Client: My target is the L18 ribosomal protein Heart Stopper, from flowering plants (Mesangiospermae), possibly just one domain of it. Its sequence is: MEPFTLDVFISKRFVSASVTHRVTCRQVAVAGTNSKDIKAVLRSRSDIPACLAIGRILAERGREGDVYTASYTRRERGKFEGKIRAVVQSLFDNGIDIKVYLD

The starting design is a nanobody: EVQLVESGGGLVQPGGSLRLSCAASGFDFDLSSMSWVRQAPGKGLEWVAVIRGGNDRTDYVDSVKGRFTISRDNAKKSLYLQMNSLRAEDTAVYYCARVEISSRNGGFSFPVRGQGTLVTVSS

Predicted structure:
Amino acid sequence: MEPFTLDVFISKRFVSASVTHRVTCRQVAVAGTNSKDIKAVLRSRSDIPACLAIGRILAERGREGDVYTASYTRRERGKFEGKIRAVVQSLFDNGIDIKVYLD
Amino acid sequence: EVQLVESGGGLVQPGGSLRLSCAASGFDFDLSSMSWVRQAPGKGLEWVAVIRGGNDRTDYVDSVKGRFTISRDNAKKSLYLQMNSLRAEDTAVYYCARVEISSRNGGFSFPVRGQGTLVTVSS
């Protein structure tokens, strides 16, 4: 089991993702489209480009905290697509490996 | 539209070297994670190496570590595989591929691949 977990929160109006240490529950990194700095550079806060941006920023912040691998548990079949998959793909493309569990 | 064209394969003796190339077009190569995968005769597709788009981080299957080096040139939209100390077991068709995280199982998938280039390692 990886020591870090990825949580992704998607709504009509925002995308947020965080990496948390599984045992201590401390948040190591977070990126969300509602934060002031990220909001200022995005045309929209919950589309696919926003998801890709969140993944890239989270990867940068995660590496600063020495995170290179995290786990993501897919909540339902079919929900690991679209926006969530884009966040995970972006994390992978930017150097954080995500282990996806199908439960 | 999306094109990946591999080249550089051939016949080589055990212990020899080859350098494979892949020319990419029709997508944002610089941001894409790219991989070499191979298929030995009568076998399934085996992932060999990956290089990330955003930070050039690389990983290799254990059987090629220390012998193969994946690299990329974003200006030329090209992917490379330097293969040294080749063995008979490395005989396969080698494909250049874009790496996608599968929506079915979260593992690697390679829906976009080139035609392949044959590497034969034989005495």

How does it sit on the target?

Consultant: All structures and binding effects here are inferred by computation, not observed. Numbering runs sequentially along each chain, with no antibody scheme.

The binder's loops gather around the end of a target helix and the strand after it. Binder S33, R52, V99, I101 and F108 surround target F92. In CDR3, I101 also rests against target F80 and Q89, while the loop's backbone hydrogen-bonds to target R85 and Q89. Target D93 forms hydrogen bonds with binder S33 and the backbone of G53 and G54. In CDR2, R52 and R57 form salt bridges with target D97, which also has the binder's negatively charged D59 nearby.

Client: The first trial is G54N, with the starting design as the baseline. Should it be avoided?

Consultant: No, it is predicted to boost binding. Binder G54 holds target D93 through the backbone alone. Asparagine keeps that bond and adds a hydrogen bond to target N94, while binder R57 gains one to the backbone of target Y68. These polar contacts may account for the gain in this setting. G54N joins the baseline.

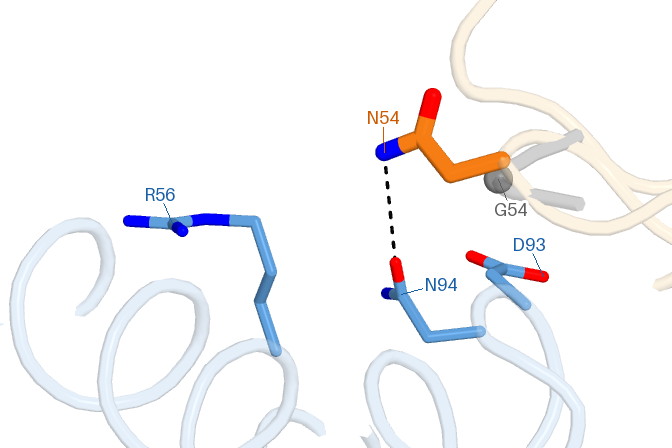
G54N is shown with the old residue in gray, the new side chain in orange, and target R56, D93 and N94 in blue. The close-ups each come from a single predicted structure, whose polar contacts are dashed; the discussion ignores those that don't recur across predictions.

Client: Does I101S undermine what the baseline already does well?

Consultant: Yes, predicted binding falls sharply. Binder I101 lies against target F80, Q89 and F92, with its backbone bonded to R85 and Q89. With serine, the binder cannot be placed reliably. A small polar side chain probably cannot replace the hydrocarbon between those aromatic rings.

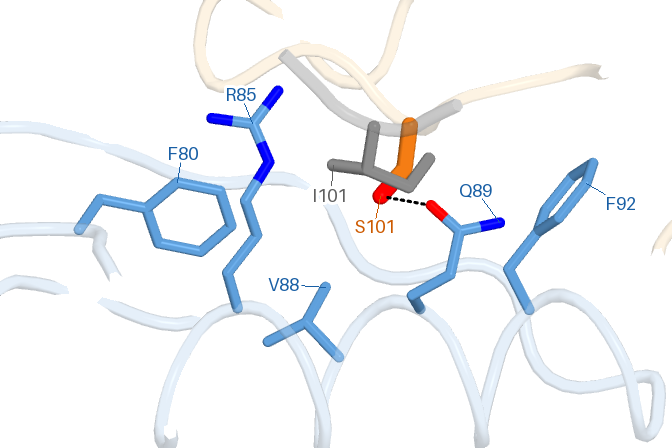
I101S is shown with target F80, R85, V88, Q89 and F92.

Client: Would N55K strengthen the binder's grip?

Consultant: No, it weakens the modelled grip. N55, in CDR2, sits against target N94 and G95, whereas lysine finds no lasting partner. Binder D59 also moves out of range of the like charge on target D97, without rescuing the design. A long, positive side chain may be a poor match so near target R63.

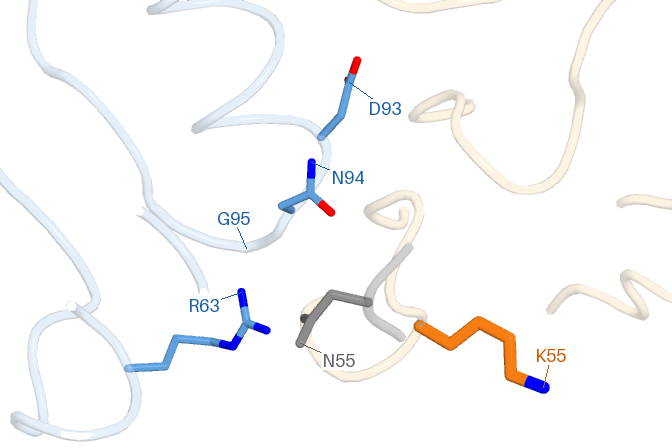
N55K is shown with target R63, D93, N94 and G95.

Client: Relative to the baseline, would S33K raise or lower binding?

Consultant: Lower it, and by a lot, according to the prediction. S33, in CDR1, fits against target F92 and hydrogen-bonds to D93. The lysine variant has no dependable binding arrangement, so its contacts are unknown. My inference is that this spot has too little room for such a long side chain.

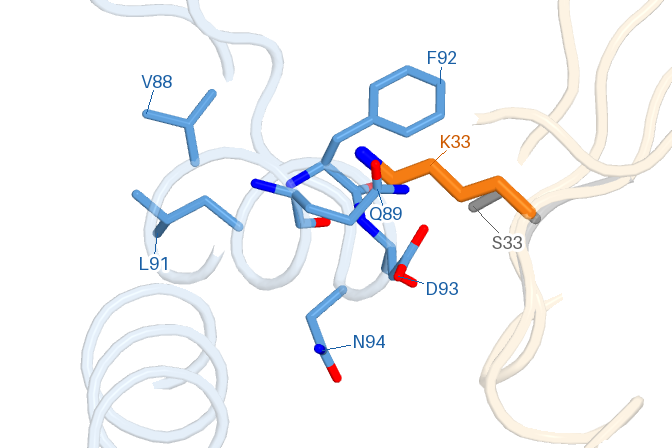
S33K is laid onto the earlier design's pose, with target V88, Q89, L91, F92, D93 and N94.

Client: Should I steer clear of N105T?

Consultant: No, it improves computed binding. This CDR3 position only grazes target V100 and L102, whether it holds asparagine or threonine, so the contacts do not explain the gain. The mutation is carried forward, making the baseline G54N/N105T.

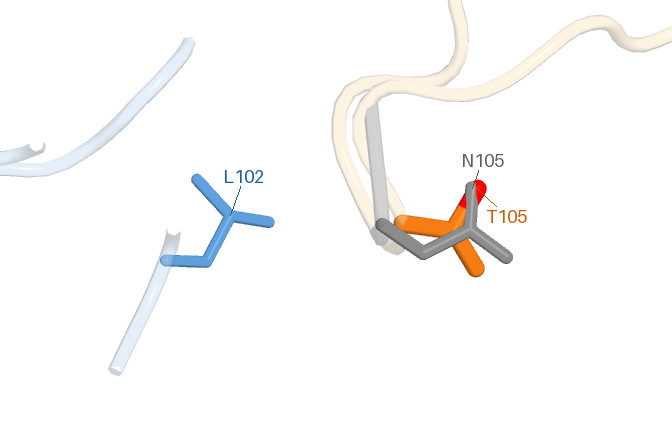
N105T is shown with target L102.

Client: Does S103P undercut what that baseline does well?

Consultant: Yes, it is expected to bind less well. Binder S103 hydrogen-bonds to the backbone of target F80. Proline gives that up and leans on target R85, which also gains a salt bridge with binder E100. The new contacts apparently do not repay the lost bond, and proline may also restrict the shape of CDR3.

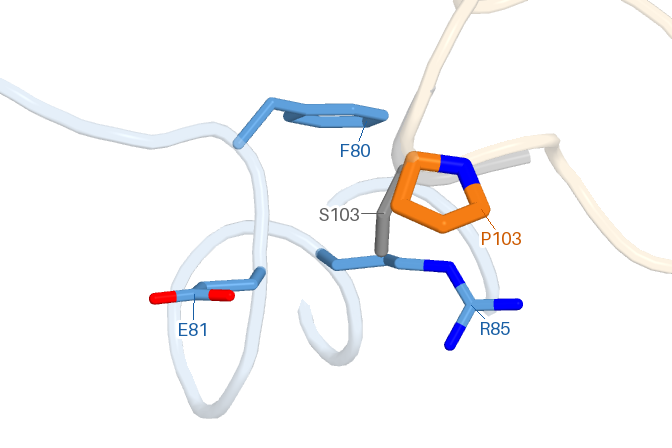
S103P is shown with target F80, E81 and R85.

Client: Would E100T tighten the hold on the target?

Consultant: No, predicted binding stays roughly where it is. Binder E100, in CDR3, only brushes target Q89, and threonine makes similarly faint contact with R85 and Q89. Neither side chain seems to contribute much, and the baseline keeps E100.

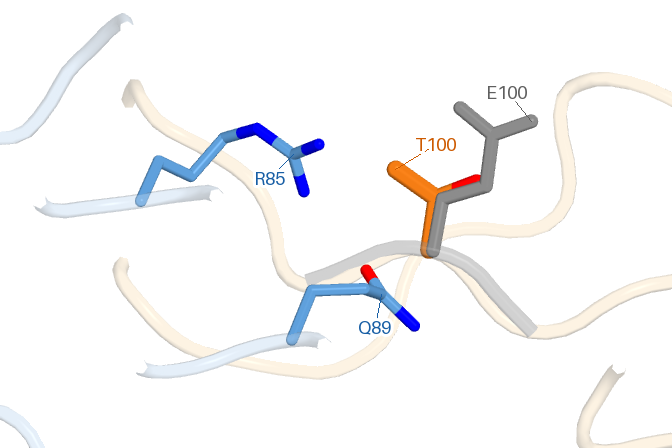
E100T is shown with target R85 and Q89.

Client: Would F108W be expected to raise or lower binding against the baseline?

Consultant: Raise it, the predictions suggest. Both aromatic side chains at this CDR3 position rest on target F92. With tryptophan, binder I101 gains contact with target V88, while binder V50 loses its contact with F92. The larger ring may settle the hydrophobic cluster into a better fit. The baseline becomes G54N/N105T/F108W.

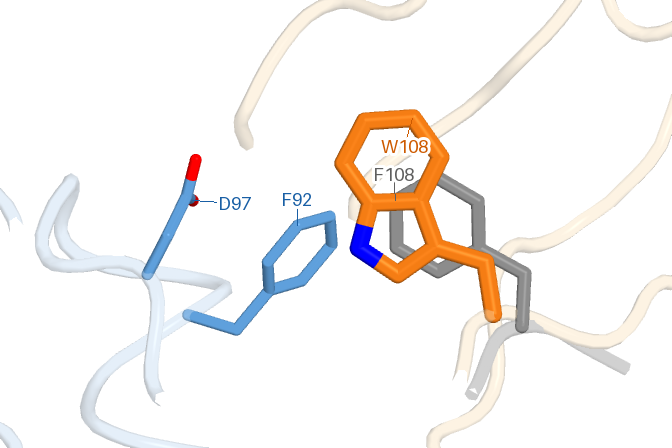
F108W is shown with target F92 and D97.

Client: Is I101P a mutation to avoid?

Consultant: Yes, computed binding drops steeply. Binder I101 now touches target F80, V88, Q89 and F92, and still makes backbone hydrogen bonds to R85 and Q89. Proline leaves no trustworthy placement for the binder. It lacks both isoleucine's reach and a backbone NH. Since serine has that NH and also fares badly, lost hydrophobic packing is the likelier shared cause.

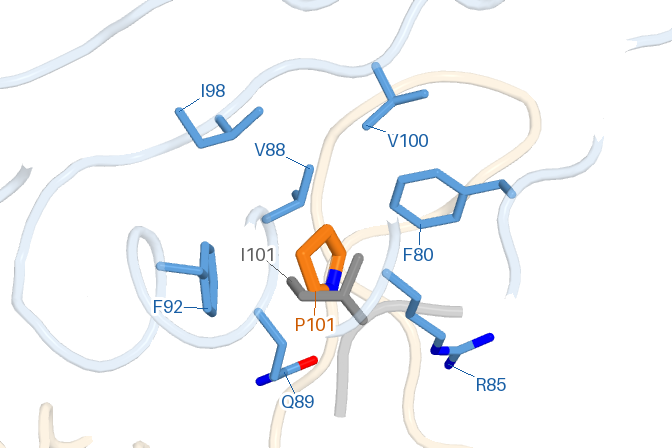
I101P is shown with target F80, R85, V88, Q89, F92, I98 and V100.

Client: Does S102R undermine the baseline's hold?

Consultant: Yes, severely, in the prediction. Binder S102 just skims target F80, and arginine makes no persistent contact. Binder R57 also stops resting on target G95. These small changes hardly explain so large a loss. One possibility is that a bulky, charged neighbour disturbs the stretch of CDR3 that presents I101.

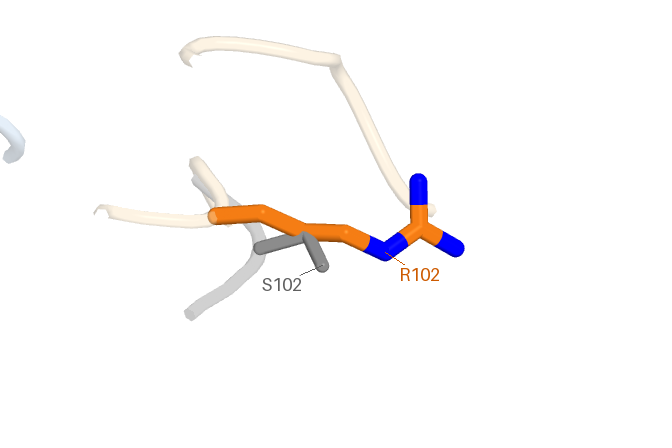
S102R is shown with no target residue close enough to be drawn.

Client: Would going back to glycine with N54G strengthen the grip?

Consultant: No, modelled binding is about unchanged. Glycine keeps the backbone bond to target D93 but loses the hydrogen bond and packing with target N94. Binder R52 gains contact with D93, which may compensate. So asparagine's earlier advantage seems to depend on the rest of the design. The baseline retains N54.

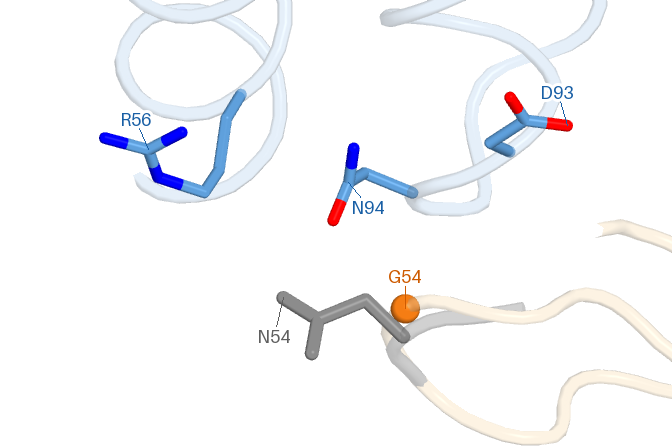
N54G is shown with target R56, D93 and N94.

Client: Compared with the baseline, would N55V move binding up or down?

Consultant: Neither; it is predicted to stay about level. In this baseline, binder N55 only lightly meets target R63, D93, N94 and G95. Valine settles against N94, and binder R52 gains a hydrogen bond to the backbone of target F92. Meanwhile, binder R57 loses its bond to target Y68 and its packing against G95, and binder D59 is no longer near target D97. The gains and losses plausibly cancel, and N55 stays.

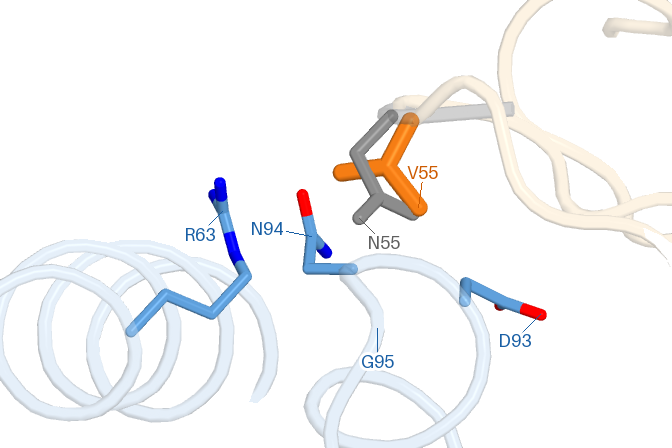
N55V is shown with target R63, D93, N94 and G95.

Client: Should E100L be avoided?

Consultant: Not necessarily; its computed effect is neutral. Leucine, like glutamate, makes only glancing contact with target Q89. With acidic, small polar and hydrophobic residues all faring alike, the side chain at binder position 100 appears to matter little. The baseline is unchanged.

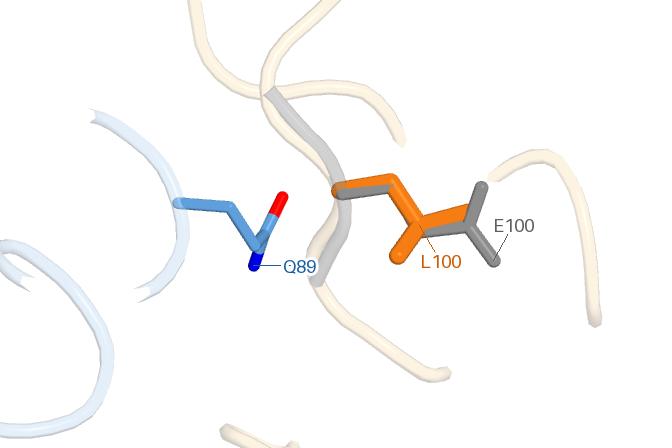
E100L is shown with target Q89.

Client: Does S103I work against what the baseline does well?

Consultant: Yes, it lowers predicted binding. Isoleucine nestles against target I84, R85 and V88, but gives up serine's hydrogen bond to the backbone of target F80. Proline and isoleucine both trade that bond for packing and both lose ground, which suggests that the small hydroxyl is worth more here than added nonpolar surface.

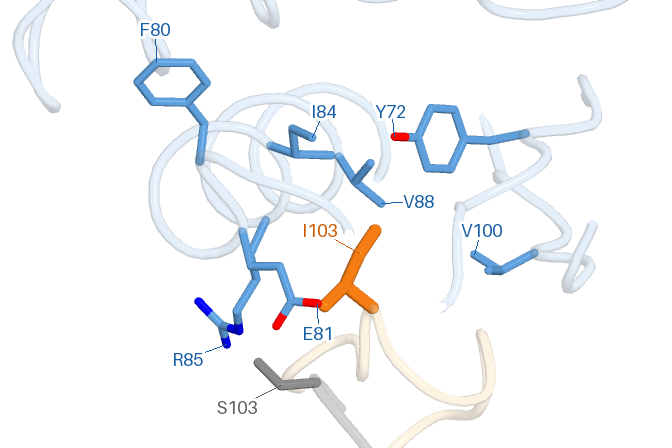
S103I is shown with target Y72, F80, E81, I84, R85, V88 and V100.

Client: Would I101S strengthen the grip now that the baseline includes N105T/F108W?

Consultant: No, the expected grip is again far weaker. Isoleucine spans target F80, V88, Q89 and F92, and with serine the binder once more has no convincing position. The tryptophan at binder position 108 apparently cannot make up for that missing bulk.

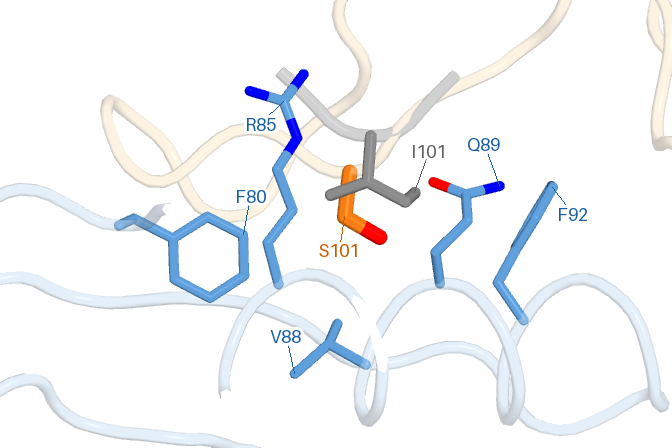
I101S is shown with target F80, R85, V88, Q89 and F92.

Client: Relative to the baseline, would N54Y raise or lower binding?

Consultant: Lower it, going by the prediction. Tyrosine preserves the backbone bond to target D93, hydrogen-bonds to R63 and lies against R63, N94 and G95. However, the hydrogen bond to target N94 goes, as does the packing of binder R57 against target G95. Glycine also lacks that bond yet keeps pace, so the likelier problem is a large ring disturbing how CDR2 sits.

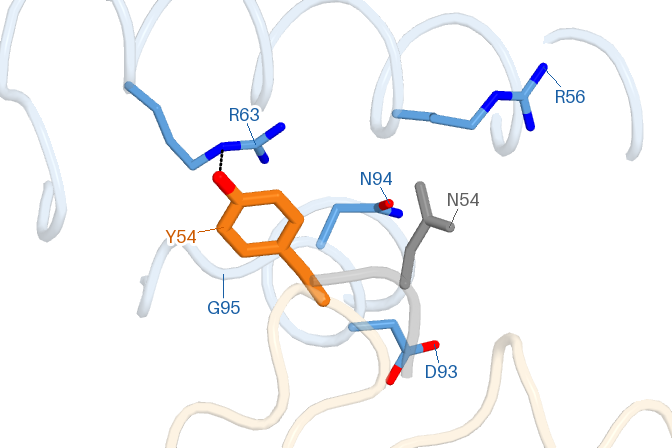
N54Y is shown with target R56, R63, D93, N94 and G95.

Client: Should I avoid R52W?

Consultant: Yes, modelled binding drops a long way. Binder R52 lies on target F92 and forms a salt bridge with D97. Tryptophan covers target F92, G95 and D97 but cannot pair with the charge. Binder R57 also loses its salt bridge to D97 and its packing against G95, and binder N54 loses its backbone bond to target D93. A new contact between binder I101 and target V100 does not offset this. R52 probably helps hold the whole CDR2 network in place.

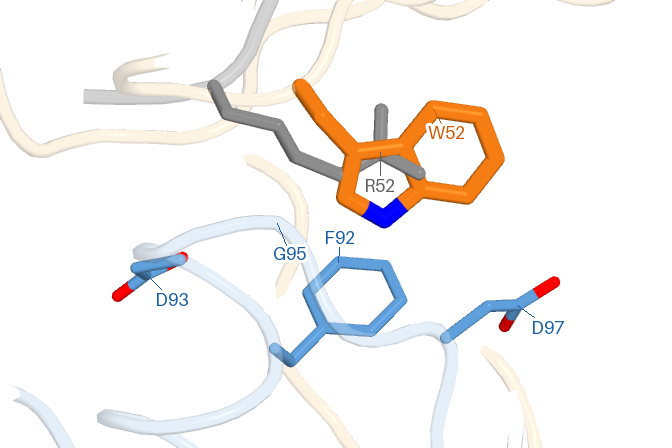
R52W is shown with target F92, D93, G95 and D97.

Client: Which design comes out best overall?

Consultant: The one carrying G54N/N105T/F108W. It is predicted to bind far better than the start, and its interface is modelled with confidence. Its sequence is: EVQLVESGGGLVQPGGSLRLSCAASGFDFDLSSMSWVRQAPGKGLEWVAVIRGNNDRTDYVDSVKGRFTISRDNAKKSLYLQMNSLRAEDTAVYYCARVEISSRTGGWSFPVRGQGTLVTVSS

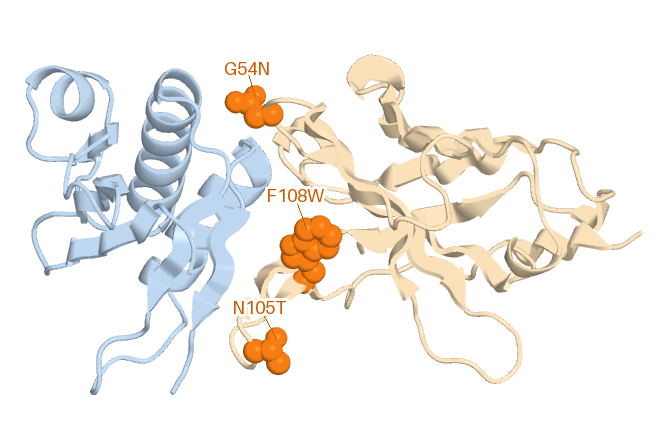
The final complex is shown with the target in pale blue, the binder in pale orange, and the side chains that differ from the start as orange spheres.

Client: So what does this target want from a binder?

Consultant: The predictions favor a hydrophobic cluster around target F92, bordered by well-placed polar contacts. Binder position 101 needs nonpolar bulk, with isoleucine reaching target F80, V88, Q89 and F92. At binder position 108, tryptophan is preferred to phenylalanine. Binder V99 belongs to the same cluster, though no trial varies it.

On the polar side, they favor arginine at binder position 52, pairing with target D97 alongside binder R57. Small serines suit binder positions 33 and 103, where they bond to target D93 and the backbone of F80. Binder position 54 does well with asparagine or glycine, keeping its backbone against target D93. Threonine is favored at binder position 105 for reasons the contacts leave open, while position 100 tolerates threonine or leucine, and 55 tolerates valine.

The predictions argue against serine or proline at binder position 101, long positive side chains at 33, 55 and 102, and large rings at 52 and 54. They also discourage trading the hydrogen bond at 103 for nonpolar packing: touching more of this target does not by itself improve predicted binding.